Mutating a minibinder against a winged helix protein

The target is a winged helix DNA-binding domain-containing protein from Alphaproteobacteria: MTEIDLANRRFSFRRRPVPVPGDLRIAWRVALIMAMLGSSRANRASLAKLHIINDAIRSGQQDKLKTILSGTHAAVPWNLRVEPAFARAVDFVVGEKLAIWTKATGRAALQLTKTGVDAAAAVMGVEDALVEERAAVAELAKLITETGVGALLGEKVRA

The starting binder is a 64-residue minibinder: EEEEVKKIFEEEVEKAKKKKGNPKGRVFSYILNFALAAADDDDDDAEEVALLFLRYYFRYFFGR

Folding the sequences together gives this model.
Amino acid sequence: MTEIDLANRRFSFRRRPVPVPGDLRIAWRVALIMAMLGSSRANRASLAKLHIINDAIRSGQQDKLKTILSGTHAAVPWNLRVEPAFARAVDFVVGEKLAIWTKATGRAALQLTKTGVDAAAAVMGVEDALVEERAAVAELAKLITETGVGALLGEKVRA
Amino acid sequence: EEEEVKKIFEEEVEKAKKKKGNPKGRVFSYILNFALAAADDDDDDAEEVALLFLRYYFRYFFGR
Repeated sequence: MTEIDLANRRFSFRRRPVPVPGDLRIAWRVALIMAMLGSSRANRASLAKLHIINDAIRSGQQDKLKTILSGTHAAVPWNLRVEPAFARAVDFVVGEKLAIWTKATGRAALQLTKTGVDAAAAVMGVEDALVEERAAVAELAKLITETGVGALLGEKVRA
Repeated sequence: EEEEVKKIFEEEVEKAKKKKGNPKGRVFSYILNFALAAADDDDDDAEEVALLFLRYYFRYFFGR
């Protein structure tokens, strides 16, 4: 039985056979999404763009992605892995009214609300948590254009 | 429970206000470090507490 004793700053953990992988860091993904949106043009980014950035950071492939974006690497589609923690973090951001659903280049997208813009600025200013990850996602958010998202995913032009 | 989490959140806000600088940043850093410890222990219940902390954080400093 896991007892969460926040008043005494101790946690007693109830252990069970848990199939959940070690990437259940939803709170961290909320912070990264806020940084991505805060660094994206018009504070808006397609869900696909957010997934690409998240996947690159989680897999340690941010340099590879930057090389593809610069046009110096062979065009290989970015192979996304579905991540429940990221989807849950998106739901949190929308549910807390930090962002709303909209469209970017015909794709479902998140747009920061006025409250969300202020929150993203505060998240990006934190000095002692997720510093490297936040810097990486901010850089990638500036480099990835919505028109380029399809190319990254290997989408083909319809006939 | 949620009421206990809210009380502890409010205590951390008051601690952050007593120090120089930006309480928004200090409280957020506390929450992320709490979430890091929860993830390192693979504790789903603690992760839910971290999300409650985030809920209170965004509502307190940015929402109404």

The site is a largely nonpolar surface formed by the target's Ile26 to Ala31, Phe92, Leu98 and Ala119 to Leu130, bordered by the charged Arg25, Glu96 and Asp128. The binder meets it with its second and third helices. Every structure and outcome here is computed, and none comes from an experiment. Each mutant is built on the best design so far, called the reference, and compared with it.

The first mutant combines D42F and D45F. The binder's Asp42, in a loop, grazes the target's Pro21, while Asp45 has no lasting contact. The pair is expected to leave binding about as is. Phe42 rests against the target's Val20 and Leu24 and Phe45 finds no partner, so extra nonpolar surface here seems to offer little.

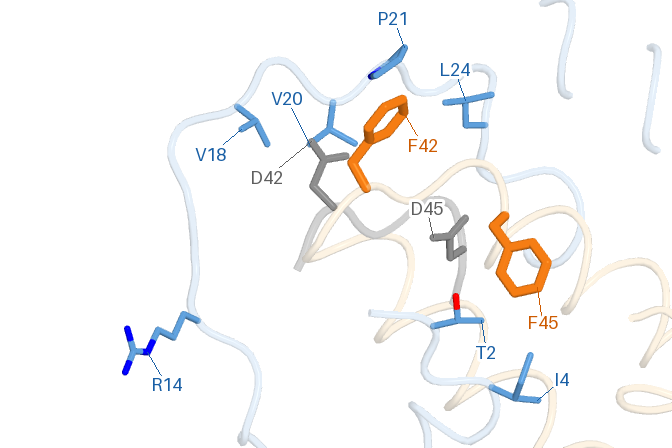
D42F and D45F near the target's Val20, Pro21 and Leu24, with old side chains gray, new ones orange and target residues blue. Only one of the repeated predictions is pictured each time, with dashes for its possible hydrogen bonds; the text counts only contacts that most of the models share.

Next come N33I and L36H, on helix 2. Asn33 brushes the target's Asp128, and Leu36 lies against its Trp28. The thing to know is that the predicted interaction hardly changes. The binder shifts and Ile33 makes no stable contact, but His36 still meets Trp28, perhaps because a ring can cover tryptophan much as leucine does.

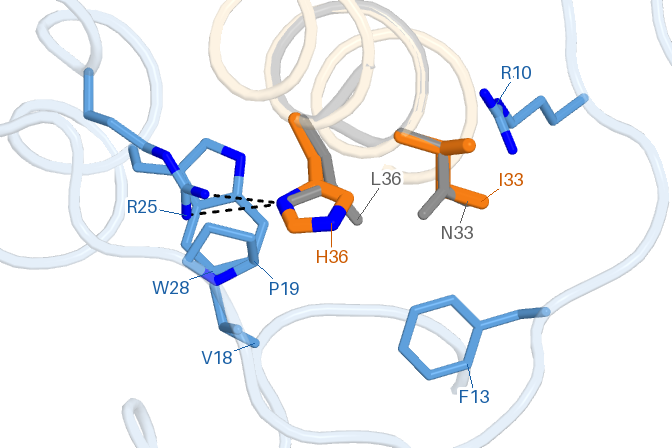
L36H and N33I, shown with the target's Arg25 and Trp28.

L54P and R59E alter helix 3, where Leu54 sits on the target's Ala27, Val30 and Phe92, and Arg59 forms a salt bridge with its Glu96. The modelled complex is likely far looser than with the reference. No reliable binding position emerges. Proline disrupts helices and glutamate would repel Glu96, so either could be responsible.

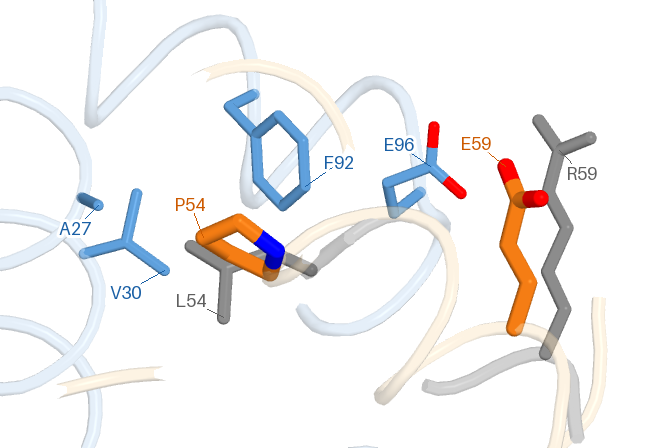
L54P and R59E by the target's Ala27, Val30, Phe92 and Glu96.

In the E48H and F62S mutant, the outgoing Glu48 pairs with the target's Arg88, and Phe62 covers its Asp118, Ala119 and Ala122. These mutations are expected to weaken binding greatly. The binder cannot be placed with confidence, plausibly because it gives up both a charge pair and a broad nonpolar side chain.

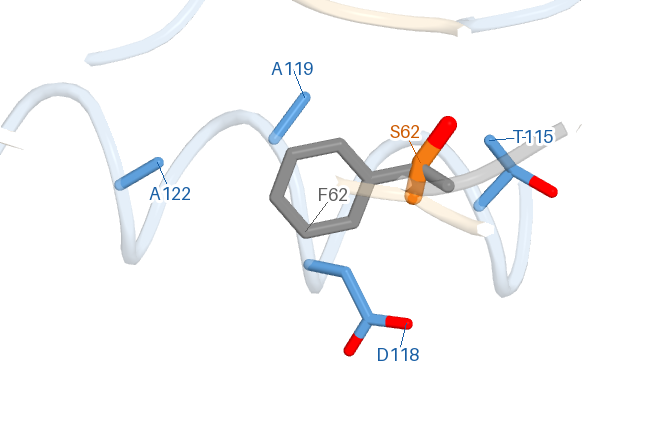
F62S beside the target's Asp118, Ala119 and Ala122.

L51F and F58Y enlarge two central residues. Leu51 touches the target's Ile26, Ala27 and Phe92, and Phe58 its Val30, Phe92, Leu98 and Ala119. Together they sharply weaken the predicted interaction. The binding position becomes uncertain, and crowding or a buried tyrosine hydroxyl may be the cause.

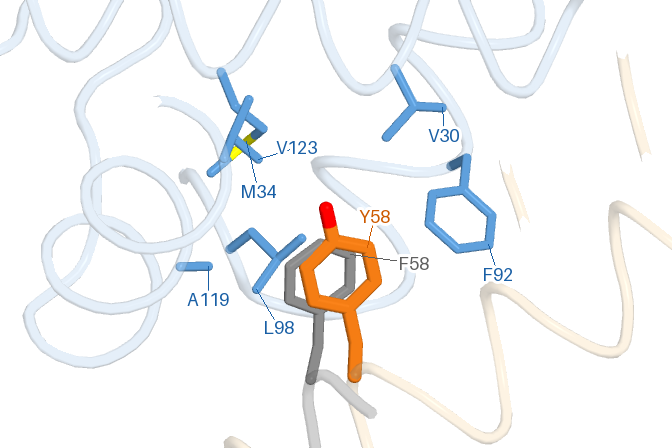
F58Y among the target's Val30, Phe92, Leu98 and Ala119.

N33D and F62Y revisit Asn33, at the edge of the target's Asp128, and Phe62, over its Asp118, Ala119 and Ala122. The computed complex is likely looser than with the reference. Tyr62 gains a backbone hydrogen bond with the target's Thr115 but leaves Ala122, and Asp33 has no lasting contact. Lost packing or repulsion from Asp128 may outweigh the new bond.

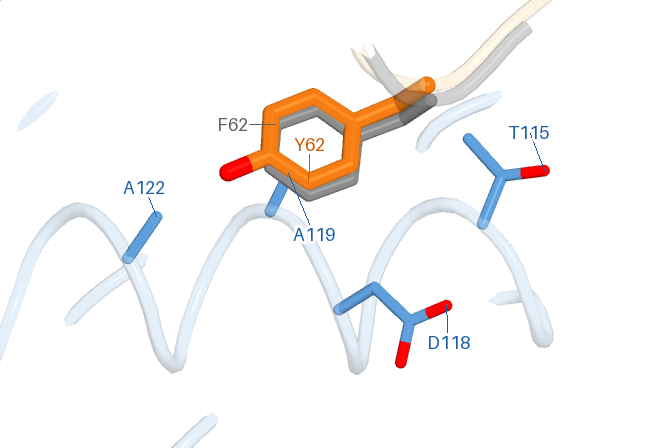
F62Y with the target's Thr115, Asp118, Ala119 and Ala122.

A39T and Y57V replace Ala39, which rests on the target's Arg25, and Tyr57, which only skims its Ala122. The pair is expected to weaken binding. Thr39 hydrogen-bonds to Arg25 and Val57 loses touch with the target. The binder shifts, gaining some contacts but losing packing on the target's Ala31 and the bond from its own Ser29 to the target's Asp128. The rearrangement may cost more than it brings.

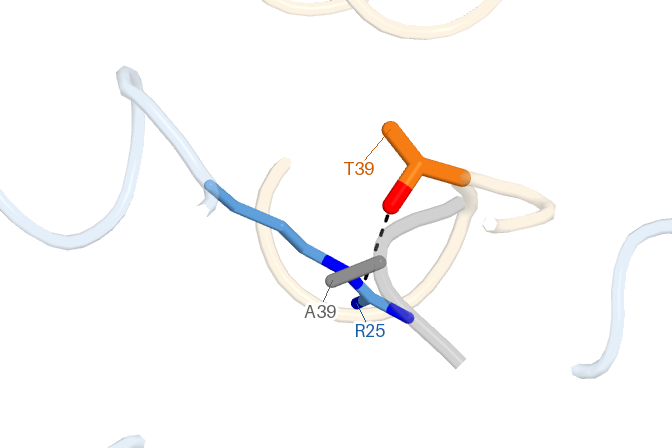
A39T next to the target's Arg25.

F28L comes with D41E. Phe28 lies on the target's Ala31, Val123 and Val126, and Asp41 has no regular partner. The thing to know about this pair is that it strengthens the predicted interaction, making it the new reference. Leu28 trades Ala31 for the target's Ala122, and the binder's Leu32 now reaches Val126. Glu41 stays free, so the smaller leucine may be letting helix 2 settle better, though its effect is not isolated.

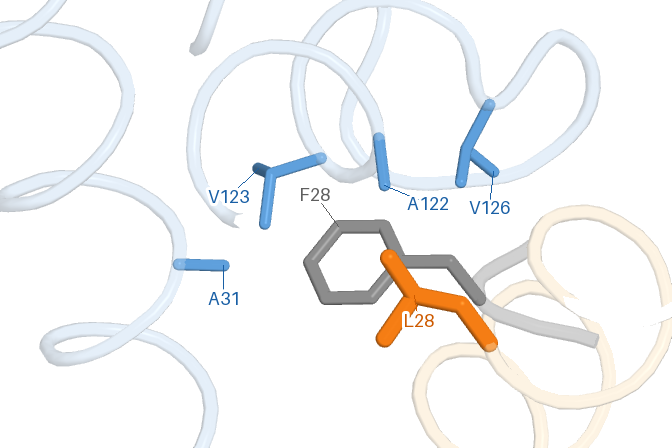
F28L against the target's Ala31, Ala122, Val123 and Val126.

E4D and L32F change Glu4, which is off the interface on helix 1, and Leu32, which contacts the target's Ala31, Val126 and Ala129. The modelled complex is likely no different in strength from the reference. Asp4 stays unengaged, while Phe32 adds the target's Val123 and Leu130. There seems to be room for a ring, but more contacts need not mean a better design.

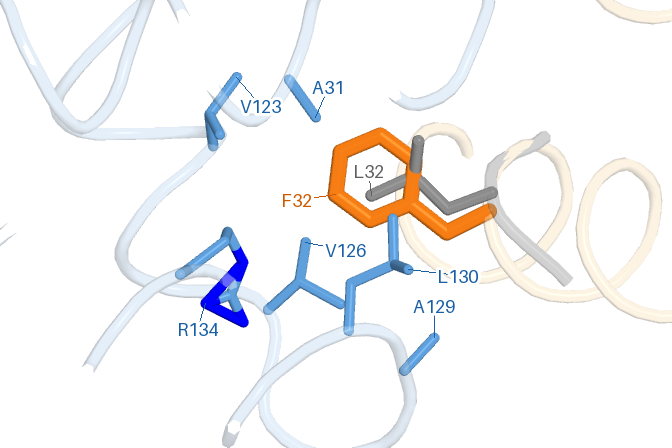
L32F with the target's Ala31, Val123, Val126, Ala129 and Leu130.

A37Q and D45E follow. Ala37 touches the target's Phe11, and Asp45 has no persistent contact. The pair is expected to improve binding and becomes the reference. Gln37 leaves Phe11, but Glu45 forms a salt bridge with the target's Arg9, and the binder's Glu48 again pairs with the target's Arg88. Glutamate's longer reach may help, although the two mutations cannot be separated.

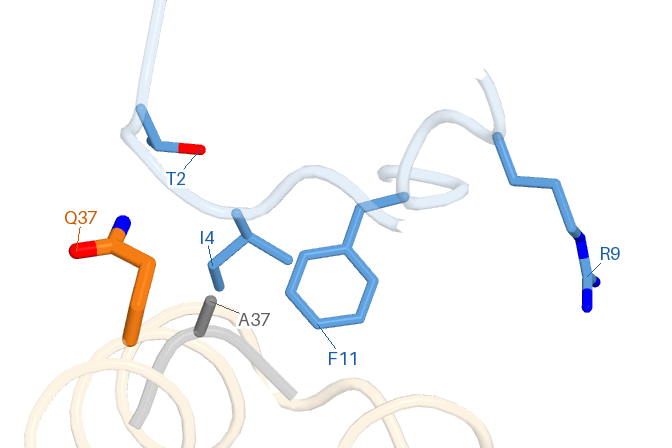
A37Q near the target's Arg9 and Phe11.

D40E and L54K affect Asp40, in glancing contact with the target's Arg25, and Leu54, seated on its Ala27, Val30 and Phe92. The predicted interaction is much weaker. No dependable placement is found. D40E is chemically mild, so the likelier cause is the loss of leucine's fit, with a charge now facing a nonpolar patch.

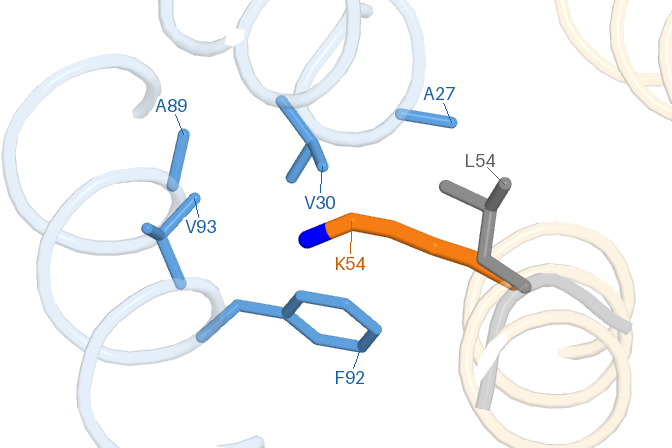
L54K facing the target's Ala27, Val30 and Phe92.

With N33K and F62V, the old Asn33 lightly touches the target's Asp128 and Ala129, and Phe62 still covers its Asp118, Ala119 and Ala122. The computed complex is likely looser than with the reference. Lys33 makes a salt bridge with Asp128, while Val62 moves from Ala122 toward the target's Thr115. All three replacements of Phe62 have fared worse, suggesting that its ring fits particularly well, though each had a companion mutation.

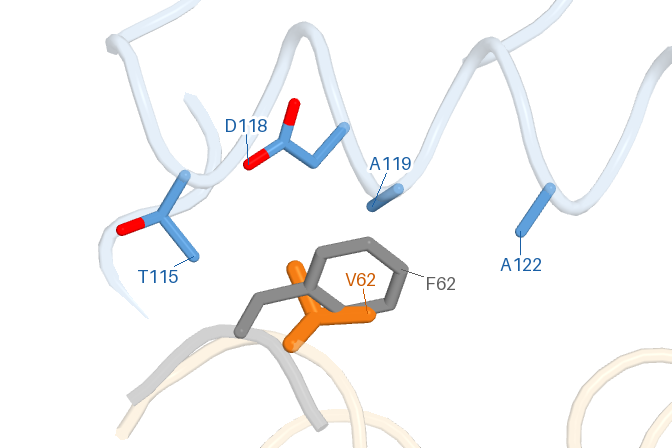
F62V by the target's Thr115, Asp118, Ala119 and Ala122.

L51Q and F58I return to Leu51, on the target's Ile26, Ala27 and Phe92, and Phe58, on its Val30, Phe92, Leu98 and Ala119. They are expected to improve binding, and this mutant becomes the reference. Gln51 keeps Ile26 and Phe92, and Ile58 lies against the target's Glu96 and Leu98. The binder shifts so that its Lys24 and Leu28 meet the target's Ala122 and its Asn33 hydrogen-bonds to the target's Asp128, while its Glu48 loses its salt bridge. Given the result with L51F and F58Y, less bulk here may allow closer seating.

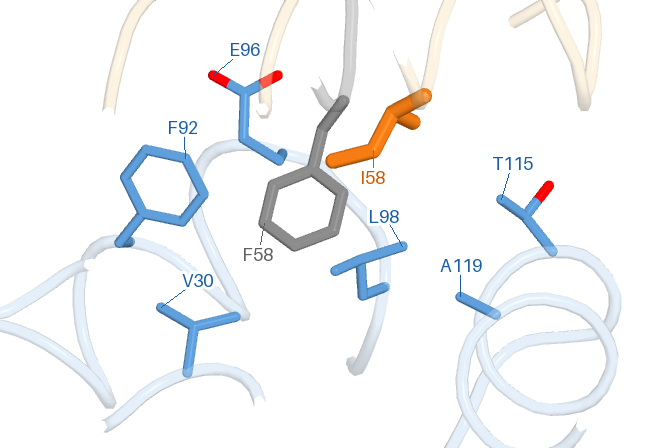
F58I with the target's Val30, Phe92, Glu96, Leu98 and Ala119.

Y30F and A46L involve Tyr30 and Ala46, neither in stable contact with the target. The thing to know is that they leave the predicted strength essentially alone. Phe30 reaches the target's Ile4 and Leu46 stays free. Both positions are probably too peripheral to matter much.

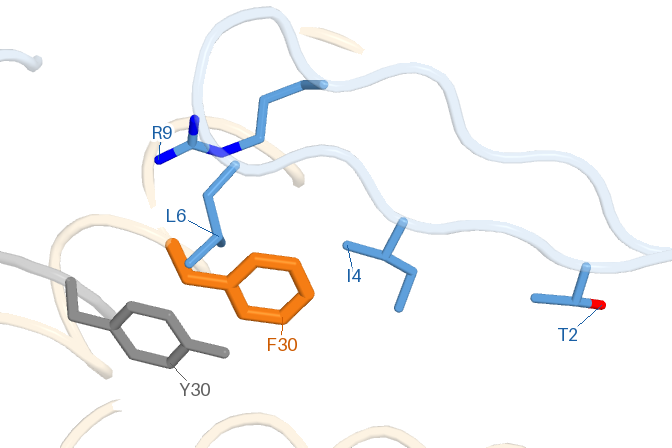
Y30F near the target's Ile4.

L28R and L54P remove Leu28 from the target's Ala122, Val123 and Val126, and Leu54 from its Ala27, Val30 and Phe92. The modelled complex is likely much looser than with the reference. No convincing arrangement results. Arginine is a poor match for a nonpolar patch, but the helix-breaking proline could be enough by itself.

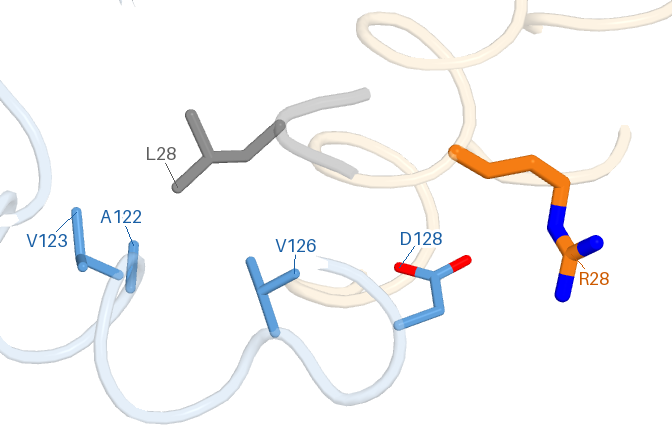
L28R facing the target's Ala122, Val123 and Val126.

L36R is paired with E47A. Leu36 now contacts the target's Trp28, Ala129 and Leu130, while Glu47 lies along its Arg25 and hydrogen-bonds to the backbone of its Ile26 and Ala27. The pair is expected to weaken binding. Arg36 swaps its packing for a salt bridge with the target's Glu133, and Ala47 touches the target's Leu24 and Arg25 but cannot make those hydrogen bonds. The new charge pair apparently does not repay the losses.

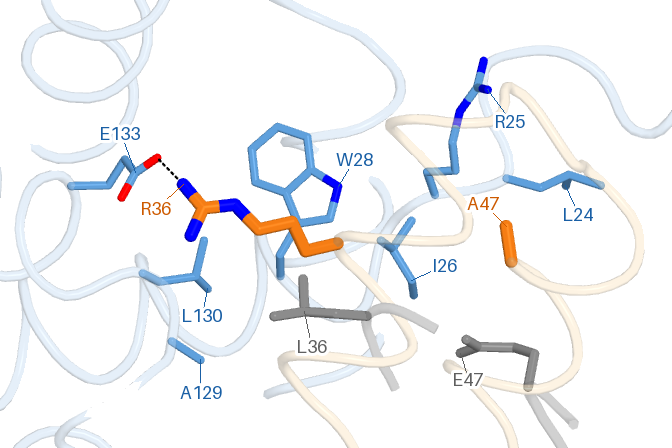
L36R and E47A with the target's Arg25, Ile26, Trp28, Leu130 and Glu133.

K15L and A35L replace Lys15, which has no steady partner on the target, and Ala35, which sits against the target's Ala27. They greatly weaken the predicted interaction. Leu15 stays free and Leu35 touches the target's Ala27 and Trp28, but the binder moves, and its Lys24, Leu32 and Asn33 each lose a contact. The larger side chain at 35 may wedge helix 2 away.

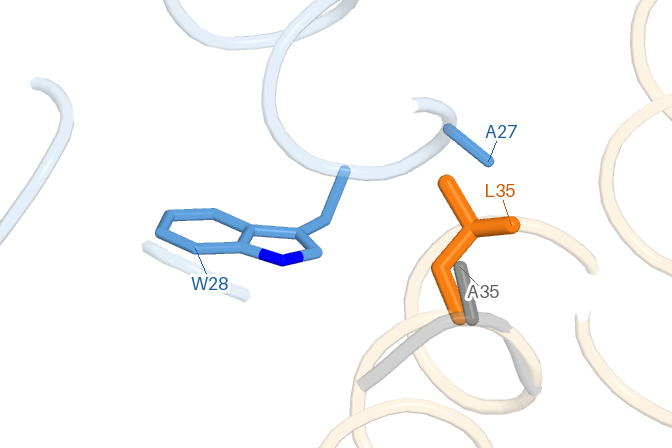
A35L beside the target's Ala27 and Trp28.

The best design carries F28L, A37Q, D41E, D45E, L51Q and F58I. It has a confidently modelled interface and is predicted to bind far better than the starting binder: EEEEVKKIFEEEVEKAKKKKGNPKGRVLSYILNFALQAADEDDDEAEEVAQLFLRYYIRYFFGR

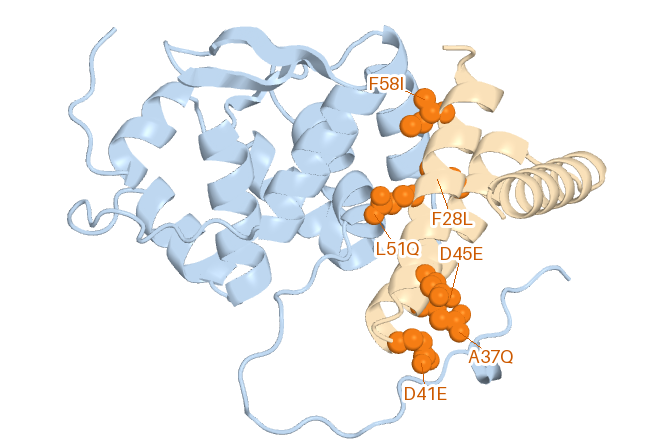
The final complex, with the target pale blue, the binder pale orange and the side chains that differ from the start as orange spheres.

The predictions favor a close nonpolar fit without excess bulk, though paired mutations make each position's role an inference. On the binder's helix 2, that means leucine at 28 against the target's Ala122, Val123 and Val126, leucine or phenylalanine at 32, a small alanine at 35, and leucine or possibly histidine at 36 over the target's Trp28. On helix 3, it means glutamine at 51 together with isoleucine at 58, leucine at 54 on the target's Val30 and Phe92, and phenylalanine at 62 over its Ala119.

Around this core, the favored design keeps Glu47 bonded to the target's backbone, Ser29 and Asn33 bonded to the target's Asp128, Arg55 paired with the target's Glu96, and the acidic Asp42 and Asp44 beside the target's Arg25. The predictions argue against proline within helix 3, charges facing the nonpolar patches, added bulk at 35 or jointly at 51 and 58, and trading established packing for an extra polar contact.